Mutating an antibody Fv against an Actinomycetes cupin protein

The target was a cupin type-2 domain-containing protein from Actinomycetes, and the sequence used may be just one domain of it.

Target sequence: MTWTAMSTVEGLSLIGGQGRFRTLATAEGGLAYEIHYPAGVASPVHSHDHDSIVYLISGSLRGTLDGADVTLEAGGTIVHPRGVPHSVEAIVDSQWVEFKTPLPARPPIAE

Starting Fv: VH: EVQLVESGGGLVQPGGSLRLSCAASEITIKDADMRWVRQAPGKGLEWVSDIWVGDVIIYADSVKGRFSISRDNSKNTMYLQMSDLRAEDTAVYYCARVRGGGKYYMDVWGQGTTVTVSS VL: DIQMTQSPASLSASVGDRVTISCQASQDIGNGVNWYQHKPGRAPKLLIFDAKNLHTGVPSRFSGSGSGTHFTLTISSLQPEDIATYYCLQPKKYPITFGGGTKVEIK

This is the structural model for those sequences.
Amino acid sequence: MTWTAMSTVEGLSLIGGQGRFRTLATAEGGLAYEIHYPAGVASPVHSHDHDSIVYLISGSLRGTLDGADVTLEAGGTIVHPRGVPHSVEAIVDSQWVEFKTPLPARPPIAE
Amino acid sequence: EVQLVESGGGLVQPGGSLRLSCAASEITIKDADMRWVRQAPGKGLEWVSDIWVGDVIIYADSVKGRFSISRDNSKNTMYLQMSDLRAEDTAVYYCARVRGGGKYYMDVWGQGTTVTVSS
Amino acid sequence: DIQMTQSPASLSASVGDRVTISCQASQDIGNGVNWYQHKPGRAPKLLIFDAKNLHTGVPSRFSGSGSGTHFTLTISSLQPEDIATYYCLQPKKYPITFGGGTKVEIK
Repeated sequence: MTWTAMSTVEGLSLIGGQGRFRTLATAEGGLAYEIHYPAGVASPVHSHDHDSIVYLISGSLRGTLDGADVTLEAGGTIVHPRGVPHSVEAIVDSQWVEFKTPLPARPPIAE
Repeated sequence: EVQLVESGGGLVQPGGSLRLSCAASEITIKDADMRWVRQAPGKGLEWVSDIWVGDVIIYADSVKGRFSISRDNSKNTMYLQMSDLRAEDTAVYYCARVRGGGKYYMDVWGQGTTVTVSS
Repeated sequence: DIQMTQSPASLSASVGDRVTISCQASQDIGNGVNWYQHKPGRAPKLLIFDAKNLHTGVPSRFSGSGSGTHFTLTISSLQPEDIATYYCLQPKKYPITFGGGTKVEIK
């Protein structure tokens, strides 16, 4: 499976460097990405018109969800509901699966 | 300059197959969002298929299950494999680059390749 | 699906005339309209993106306006090289949809 450099999320530049991603699956109802952020890399506050469900495989994430501080440890899940502002920062090297539903109307992450 | 060149069009019988190519220069095709658009004789432009960076693929309902978009990064070329062709698939087929970053517009187009589906 | 309705389907005007082409979206798309020029035998060409932004290299006689559901493309002084079919497009939701086109001719 081929990894792609990740420099933006929802058209906004990542903070602290680049991540990487790969497409795990696409279906009628949505898609799944695998995402890796090195320690200190972050998504700035953003929102989108689809839900994102995060399952953290390894590492540790912190961020905000609707203005409140959140953290996520390996094995945990969090939902970023459509229309709700959120941010994500890797405290250490972190790797997660992100399910997006419904299928986004445009590419949500890019190089 | 960035260029896209389509090839592979031709005359084919109903139920037949054809593979279109879109060769790119001065962009790396695996790092671009790409699109197929077609125009049937006497008709307007119609979207056919998209392939995003990361190989997320979306098709128009009229071609879903019959057309397959792909790319070969070693040849810097996008493909449209067309199967079970029908008369309504007769068109000039264009490939285009879609600019990302929230401004989803086609800034580079090829000159097109003609597909004719006829007995 | 978002339907894009263009009017008129065709028009004839004299060199130097002001030409206005309308595009109506079946639902609110904000500023999400792009305009393309298509001449027979050539690739389509981007004119306007995001309703109002003139693409690099496009003559300043072209302009776009509108938001929500109603959009216009204006050619302030029609030139002979502007003979073409013009299409609006919404890129905001799949399926991506074009208007039916407006064929512009010189009298």

The site combined a strand surface, including target Phe21, Thr23 and Leu31, with the proline-rich end of the chain, from Leu103 to Glu111. HC and LC mark the antibody's heavy and light chains, each numbered sequentially. All structures and binding effects were computed with a model, and none was measured. Each trial was compared with the parent sequence, the best design up to that point.

Trial 1. HC V53E replaced a CDR-H2 valine that only grazed target Thr4 and Phe21. Introducing it improved predicted binding, and the variant became the parent sequence. HC Glu53 packed against target Thr4 and hydrogen-bonded to the backbone of Glu111, while LC Lys92 no longer lay close to the like-charged target Arg106. The longer, polar side chain probably gained enough to offset its nearness to the negative charge of Glu111.

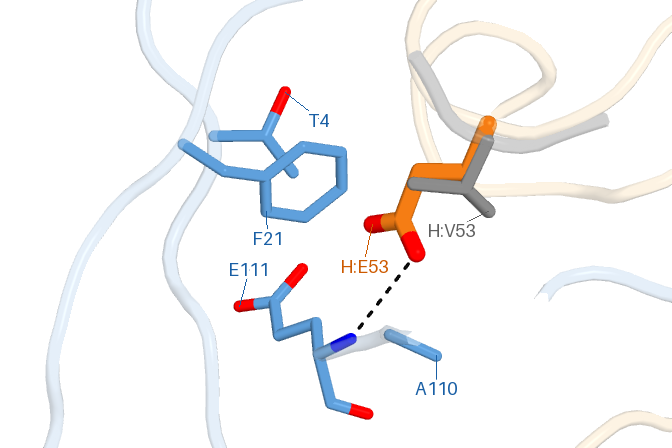
HC V53E near target Thr4, Phe21 and Glu111, with the old side chain gray, the new one orange and target residues blue. Dashes in these pictures mark polar contacts in a single prediction; the text follows the consensus of the predictions, so the two can differ.

Trial 2. HC V56Q changed a CDR-H2 valine that rested on target Thr23 and Leu31. According to the model, it likely diminished binding severely, and the parent sequence was kept. No reliable bound arrangement emerged. A long, polar glutamine may be a poor substitute for compact valine against the hydrophobic leucine.

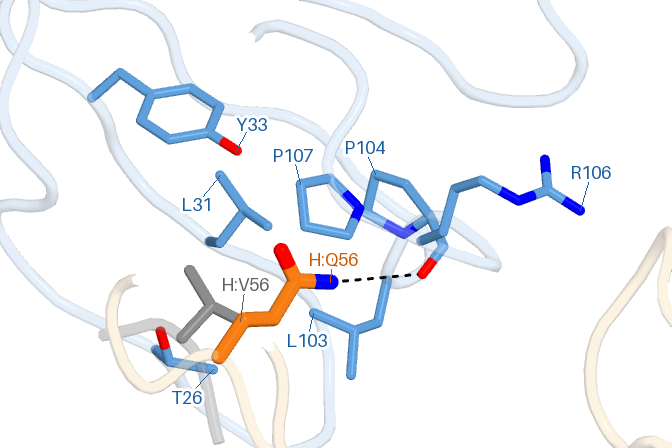
HC V56Q with target Leu31, Tyr33 and Pro104.

Trial 3. HC G54E/Y104T altered a CDR-H2 glycine whose backbone hydrogen-bonded to target Thr23, and a CDR-H3 tyrosine lying against target Arg106 and Pro107. In this variant, the binder's predicted hold was far weaker, and both mutations were dropped. The model could not place the Fv with confidence. Glutamate may have crowded the strand, or threonine may have offered too little packing surface, but the effects could not be separated.

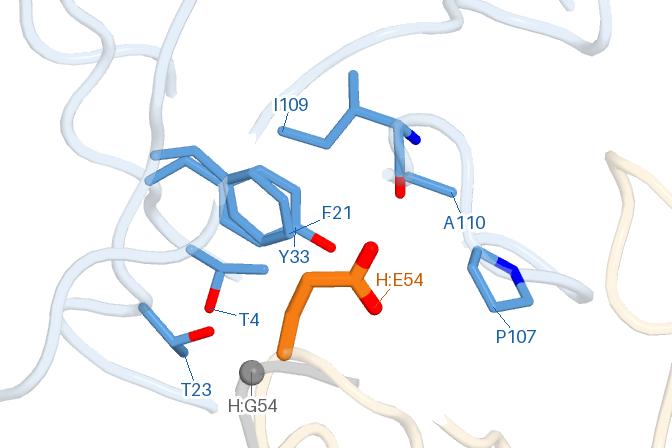
HC G54E overlaid on the parent's pose, near target Phe21, Thr23 and Tyr33.

Trial 4. HC W52I replaced the CDR-H2 tryptophan that contacted target Leu31, Pro104, Arg106, Pro107 and Pro108. The result was a steep decline in predicted binding, so tryptophan stayed. The variant had no dependable pose. Prolines pack well against aromatic rings, and isoleucine, though hydrophobic, was probably too small to span both strand and loop.

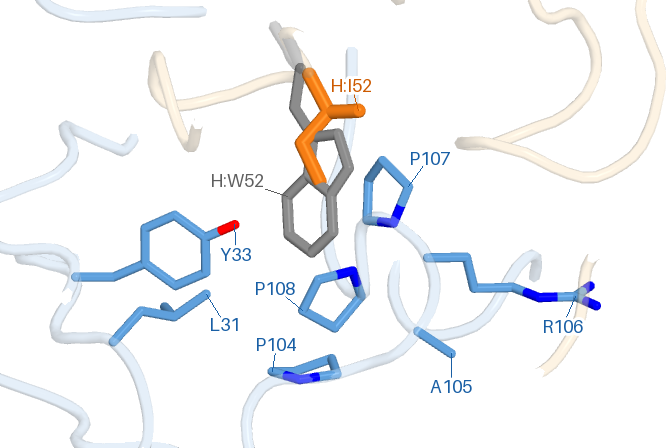
HC W52I overlaid on the parent's pose, near target Leu31, Pro104 and Pro107.

Trial 5. HC D33E lengthened a CDR-H1 aspartate that just brushed target Pro107. The model indicated that this likely diminished binding, and it was not kept. HC Glu33 packed on Pro107, but HC Glu53 traded its packing on target Thr4 for Ala110. The added contact may have come at the cost of how CDR-H2 was seated.

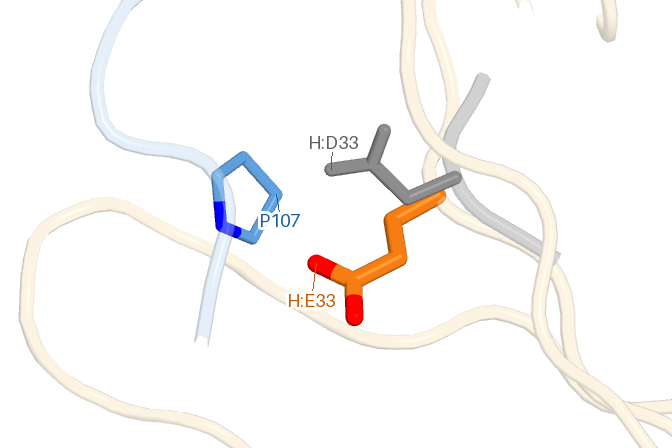
HC D33E beside target Pro107.

Trial 6. HC G54A/Y104W changed the glycine bonded through its backbone to target Thr23 and the tyrosine on target Arg106 and Pro107. The variant's predicted hold was stronger, and both mutations entered the parent sequence. HC Ala54 kept the hydrogen bond and added packing on target Phe21. HC Trp104 retained the tyrosine's packing and hydrogen-bonded to the backbone of target Ala105. HC Glu53 also gained packing on target Glu111, and HC Val56 on target Tyr33. A methyl group filling a small gap and a broader ring on the loop could each have helped, though neither was tested alone.

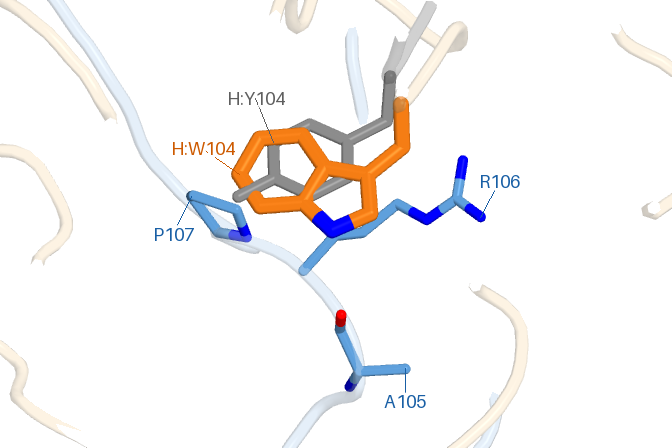
HC Y104W with target Ala105, Arg106 and Pro107.

Trial 7. HC D55I replaced a CDR-H2 aspartate in marginal contact with target Thr23. Introducing it brought a large fall in predicted binding, so the parent sequence stood. The model found no convincing complex. So light a contact does not explain the loss, but aspartate often stabilizes tight turns and may have shaped this loop.

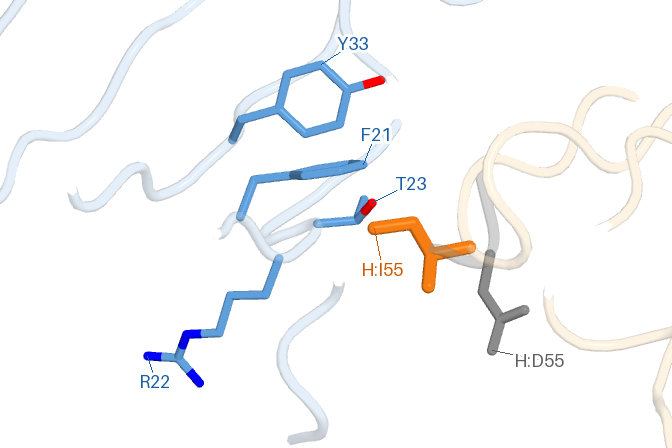
HC D55I overlaid on the parent's pose, near target Phe21, Arg22 and Thr23.

Trial 8. HC V56I/K103I enlarged the valine on target Thr23, Leu31 and Tyr33, and replaced a CDR-H3 lysine with no persistent target contact. By the model's account, the pair likely weakened binding greatly, and neither was retained. The bound position became uncertain. An extra carbon may have overfilled the space at HC 56, although the loss of lysine could also have disturbed CDR-H3.

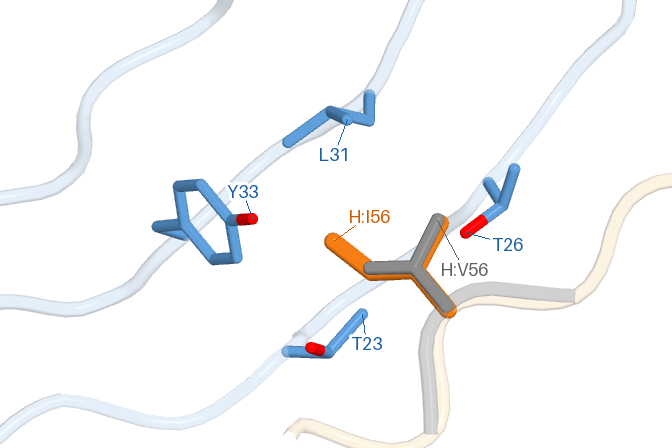
HC V56I overlaid on the parent's pose, near target Thr23, Leu31 and Tyr33.

Trial 9. LC P91D changed a CDR-L3 proline that lightly touched target Ala105 and Arg106. This variant's modelled grip was much weaker, and proline was kept. LC Asp91 only skimmed Ala105 and formed no salt bridge with Arg106. These small changes hardly account for the drop, which may reflect the loss of proline's rigidity.

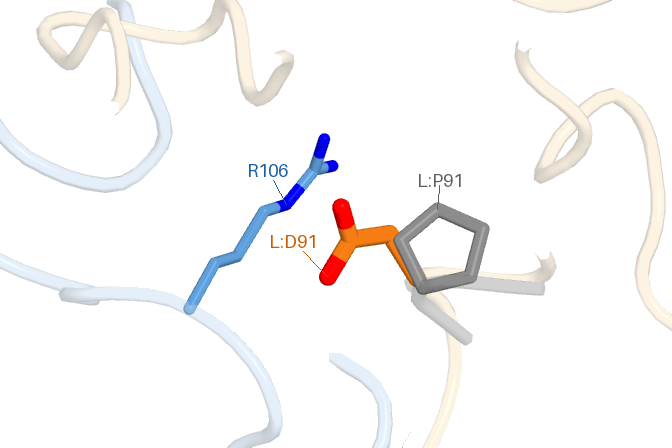
LC P91D beside target Arg106.

Trial 10. HC I58F replaced a CDR-H2 isoleucine packed against target Leu103. With it came a sharp decline in predicted binding, leaving the parent sequence unchanged. No trustworthy pose was obtained. Both side chains are hydrophobic, so shape was the likelier problem, with a rigid ring fitting poorly where a branched chain had met the leucine.

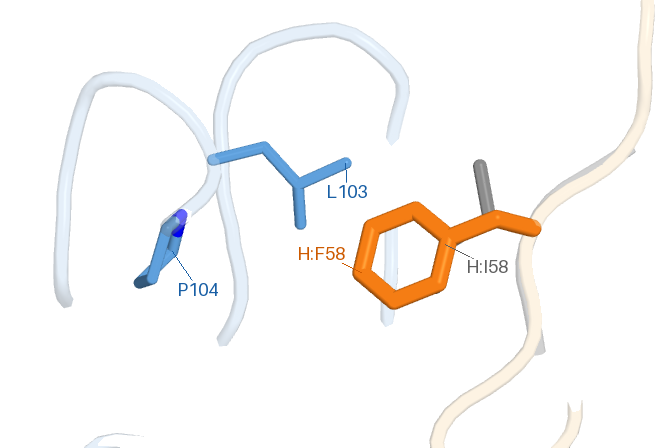
HC I58F overlaid on the parent's pose, near target Leu103 and Pro104.

Trial 11. HC D33S shortened the aspartate at the edge of target Pro107. The model suggested that binding was likely reduced, and the mutation was set aside. HC Ser33 made similarly faint contact, while HC Glu53 lost packing on target Thr4 and Glu111 and gained it on Ala110. Since glutamate at HC 33 had produced a similar shift, aspartate's particular length and charge may help position CDR-H2.

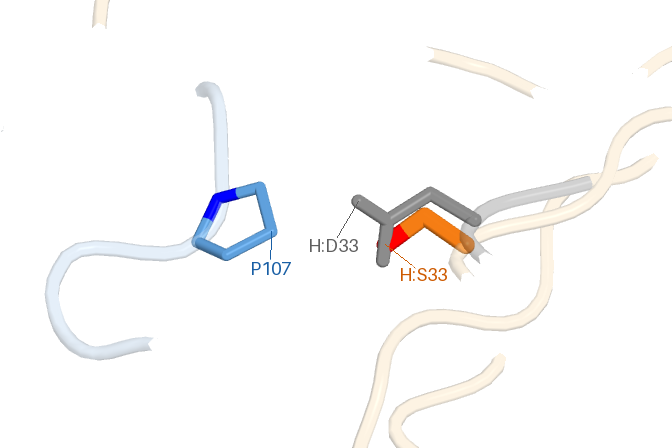
HC D33S beside target Pro107.

Trial 12. HC A54W replaced the alanine that packed on target Phe21 and hydrogen-bonded through its backbone to Thr23. The variant's hold was predicted to be far weaker, so alanine remained. The model could not settle on a binding arrangement. With the backbone so close to the target strand, there was probably no room for tryptophan.

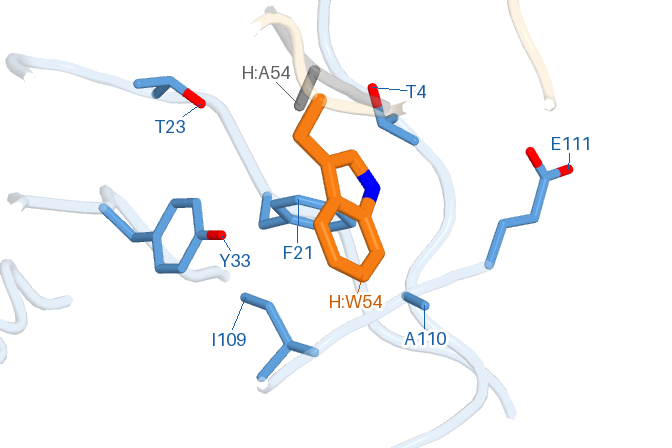
HC A54W overlaid on the parent's pose, near target Thr4, Phe21 and Thr23.

Trial 13. HC A54R put a long, positive side chain at the same position against target Phe21 and Thr23. Introducing it cut predicted binding heavily, and it was discarded. No confident placement resulted. Neither arginine's flexibility nor its possible attraction to target Glu111 seemed to compensate for its size.

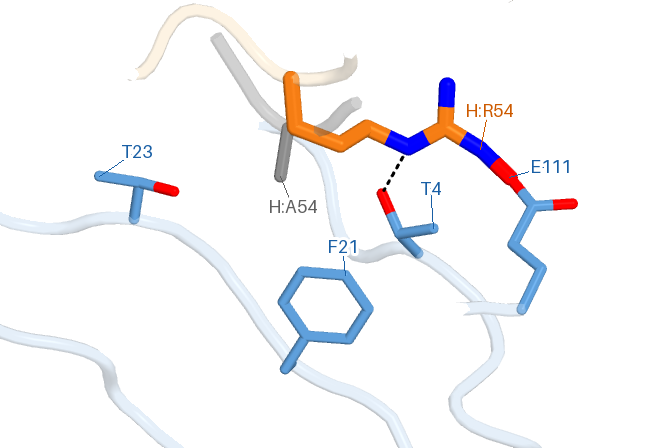
HC A54R with target Phe21, Thr23 and Glu111.

Trial 14. HC D55E lengthened the aspartate that grazed target Thr23 while keeping its charge. From the model's assessment, it likely diminished binding substantially, and aspartate was retained. HC Glu55 made no lasting target contact. LC Pro91 gained a backbone hydrogen bond to target Arg106, but HC Glu53 lost its hydrogen bond and packing with target Glu111, and HC Val56 lost its packing on target Tyr33. Together with D55I, this suggested that aspartate's geometry supports the neighboring CDR-H2 residues.

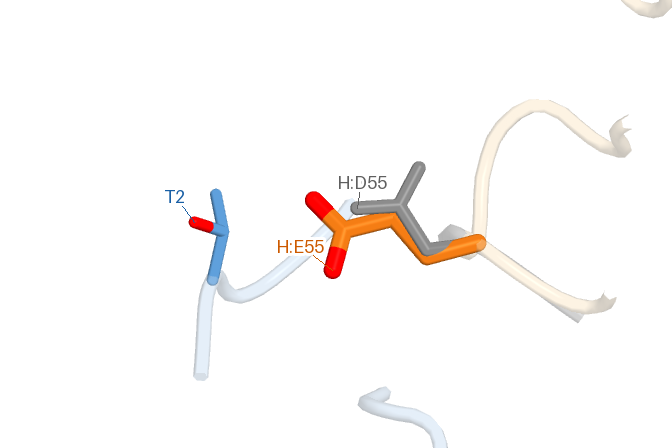
HC D55E with target Thr2.

Trial 15. HC A54L exchanged the alanine at target Phe21 and Thr23 for a larger aliphatic residue. In this variant, the computed hold was much weaker, and the parent sequence stood. The pose was unreliable. Leucine's chemistry should suit phenylalanine, so this result, like those for tryptophan and arginine, pointed to a limit on size.

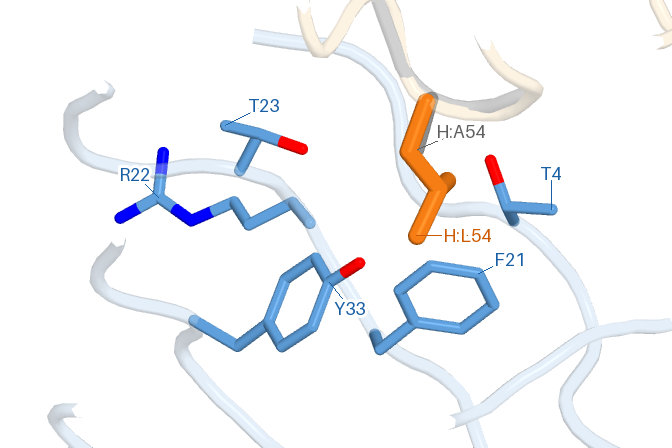
HC A54L overlaid on the parent's pose, near target Phe21, Thr23 and Tyr33.

Trial 16. HC I29K replaced a CDR-H1 isoleucine that made no consistent contact with the target. Introducing it improved predicted binding, and it joined the parent sequence. HC Lys29 packed against target Glu111, and HC Asp31 no longer sat close to that like-charged residue. A positive side chain plausibly eased the repulsion in this acidic corner, although no salt bridge was seen there.

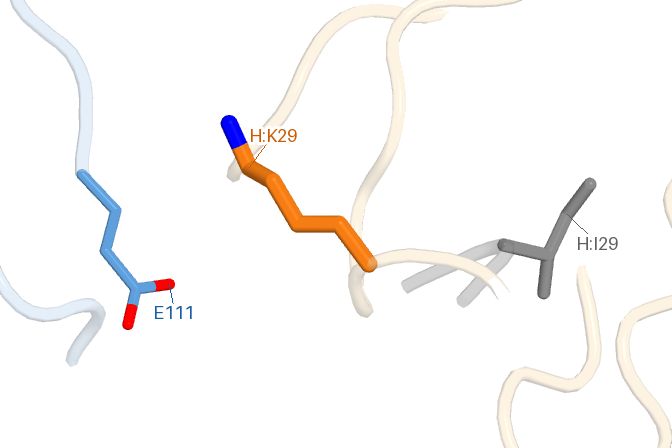
HC I29K beside target Glu111, with the earlier binder overlaid on the variant's pose.

Trial 17. HC E53F/V56I replaced the glutamate that packed on target Thr4, Phe21 and Glu111 and bonded to the Glu111 backbone, along with the valine on target Thr23, Leu31 and Tyr33. The model indicated a likely severe loss of binding, and neither mutation was adopted. It gave no credible pose. Phenylalanine cannot make the side-chain hydrogen bond, but V56I had also been part of the large drop in trial 8, so either mutation could have been responsible.

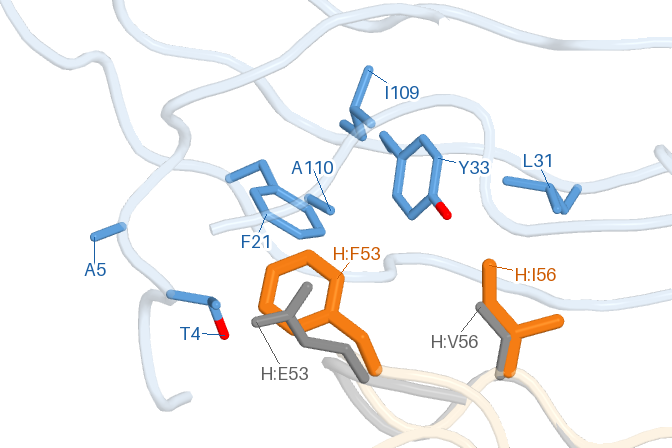
HC E53F/V56I overlaid on the parent's pose, near target Thr4, Phe21, Leu31 and Tyr33.

Trial 18. HC E53D shortened the glutamate touching target Thr4, Phe21 and Glu111 by one carbon. The variant's predicted hold was weaker, so glutamate stayed. HC Asp53 lost the packing and the hydrogen bond yet remained near the negative Glu111. It apparently paid the same electrostatic price without the reach to make compensating contacts.

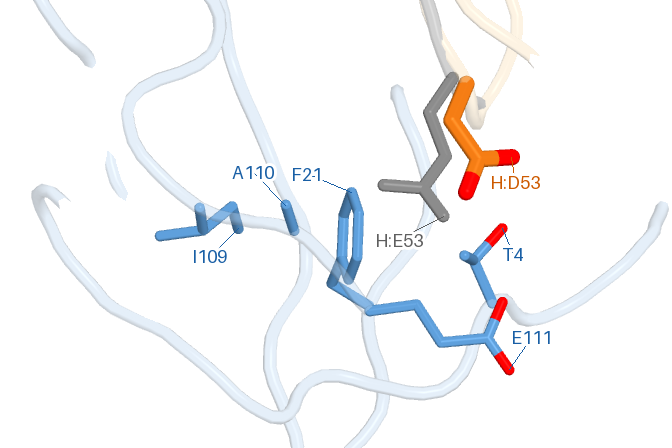
HC E53D with target Thr4, Phe21 and Glu111.

The best design overall came from trial 16 and carried HC I29K/V53E/G54A/Y104W. Its interface was modelled with confidence, and its predicted binding was far better than that of the starting Fv.

Final Fv: VH: EVQLVESGGGLVQPGGSLRLSCAASEITKKDADMRWVRQAPGKGLEWVSDIWEADVIIYADSVKGRFSISRDNSKNTMYLQMSDLRAEDTAVYYCARVRGGGKWYMDVWGQGTTVTVSS VL: DIQMTQSPASLSASVGDRVTISCQASQDIGNGVNWYQHKPGRAPKLLIFDAKNLHTGVPSRFSGSGSGTHFTLTISSLQPEDIATYYCLQPKKYPITFGGGTKVEIK

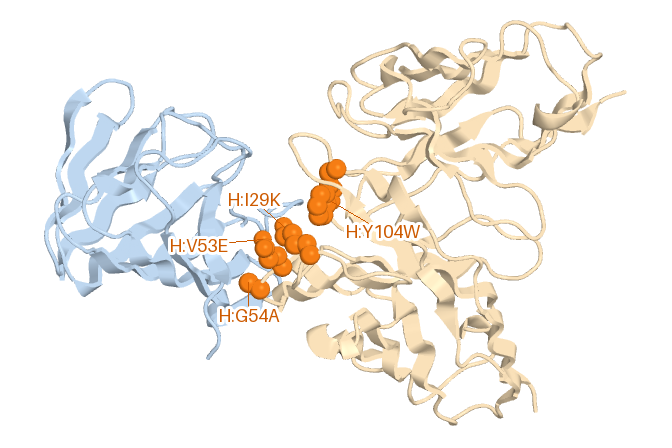
The whole final complex, with the target pale blue, the binder pale orange and side chains that differ from the start as orange spheres.

Against this target, the predictions favored a closely fitted CDR-H2. That meant a broad aromatic at HC Trp52 spanning target Leu31 and the proline-rich loop, and a side chain with the reach and hydrogen bonding of HC Glu53 between target Thr4 and Glu111. It also meant a very small residue at HC 54 against target Phe21 and Thr23, with compact aliphatic residues at HC Val56 and Ile58 meeting target Leu31 and Leu103, respectively.

Around this core, the favored design placed a positive HC Lys29 by target Glu111 and an aromatic HC Trp104 along target Ala105 to Pro107, though the tryptophan's benefit was seen only together with G54A. LC Tyr94 packed on target Ala105, and LC Lys92 formed a salt bridge with target Asp49, but neither position was varied.

The predictions argued against bulk at HC 54, a smaller side chain at HC 52 or a shorter acid at HC 53, glutamine and possibly isoleucine at HC 56, and phenylalanine at HC 58. They also favored leaving HC Asp33, HC Asp55 and LC Pro91 alone. These residues scarcely met the target, yet every replacement tried lowered predicted binding, probably because they help hold the loops in shape.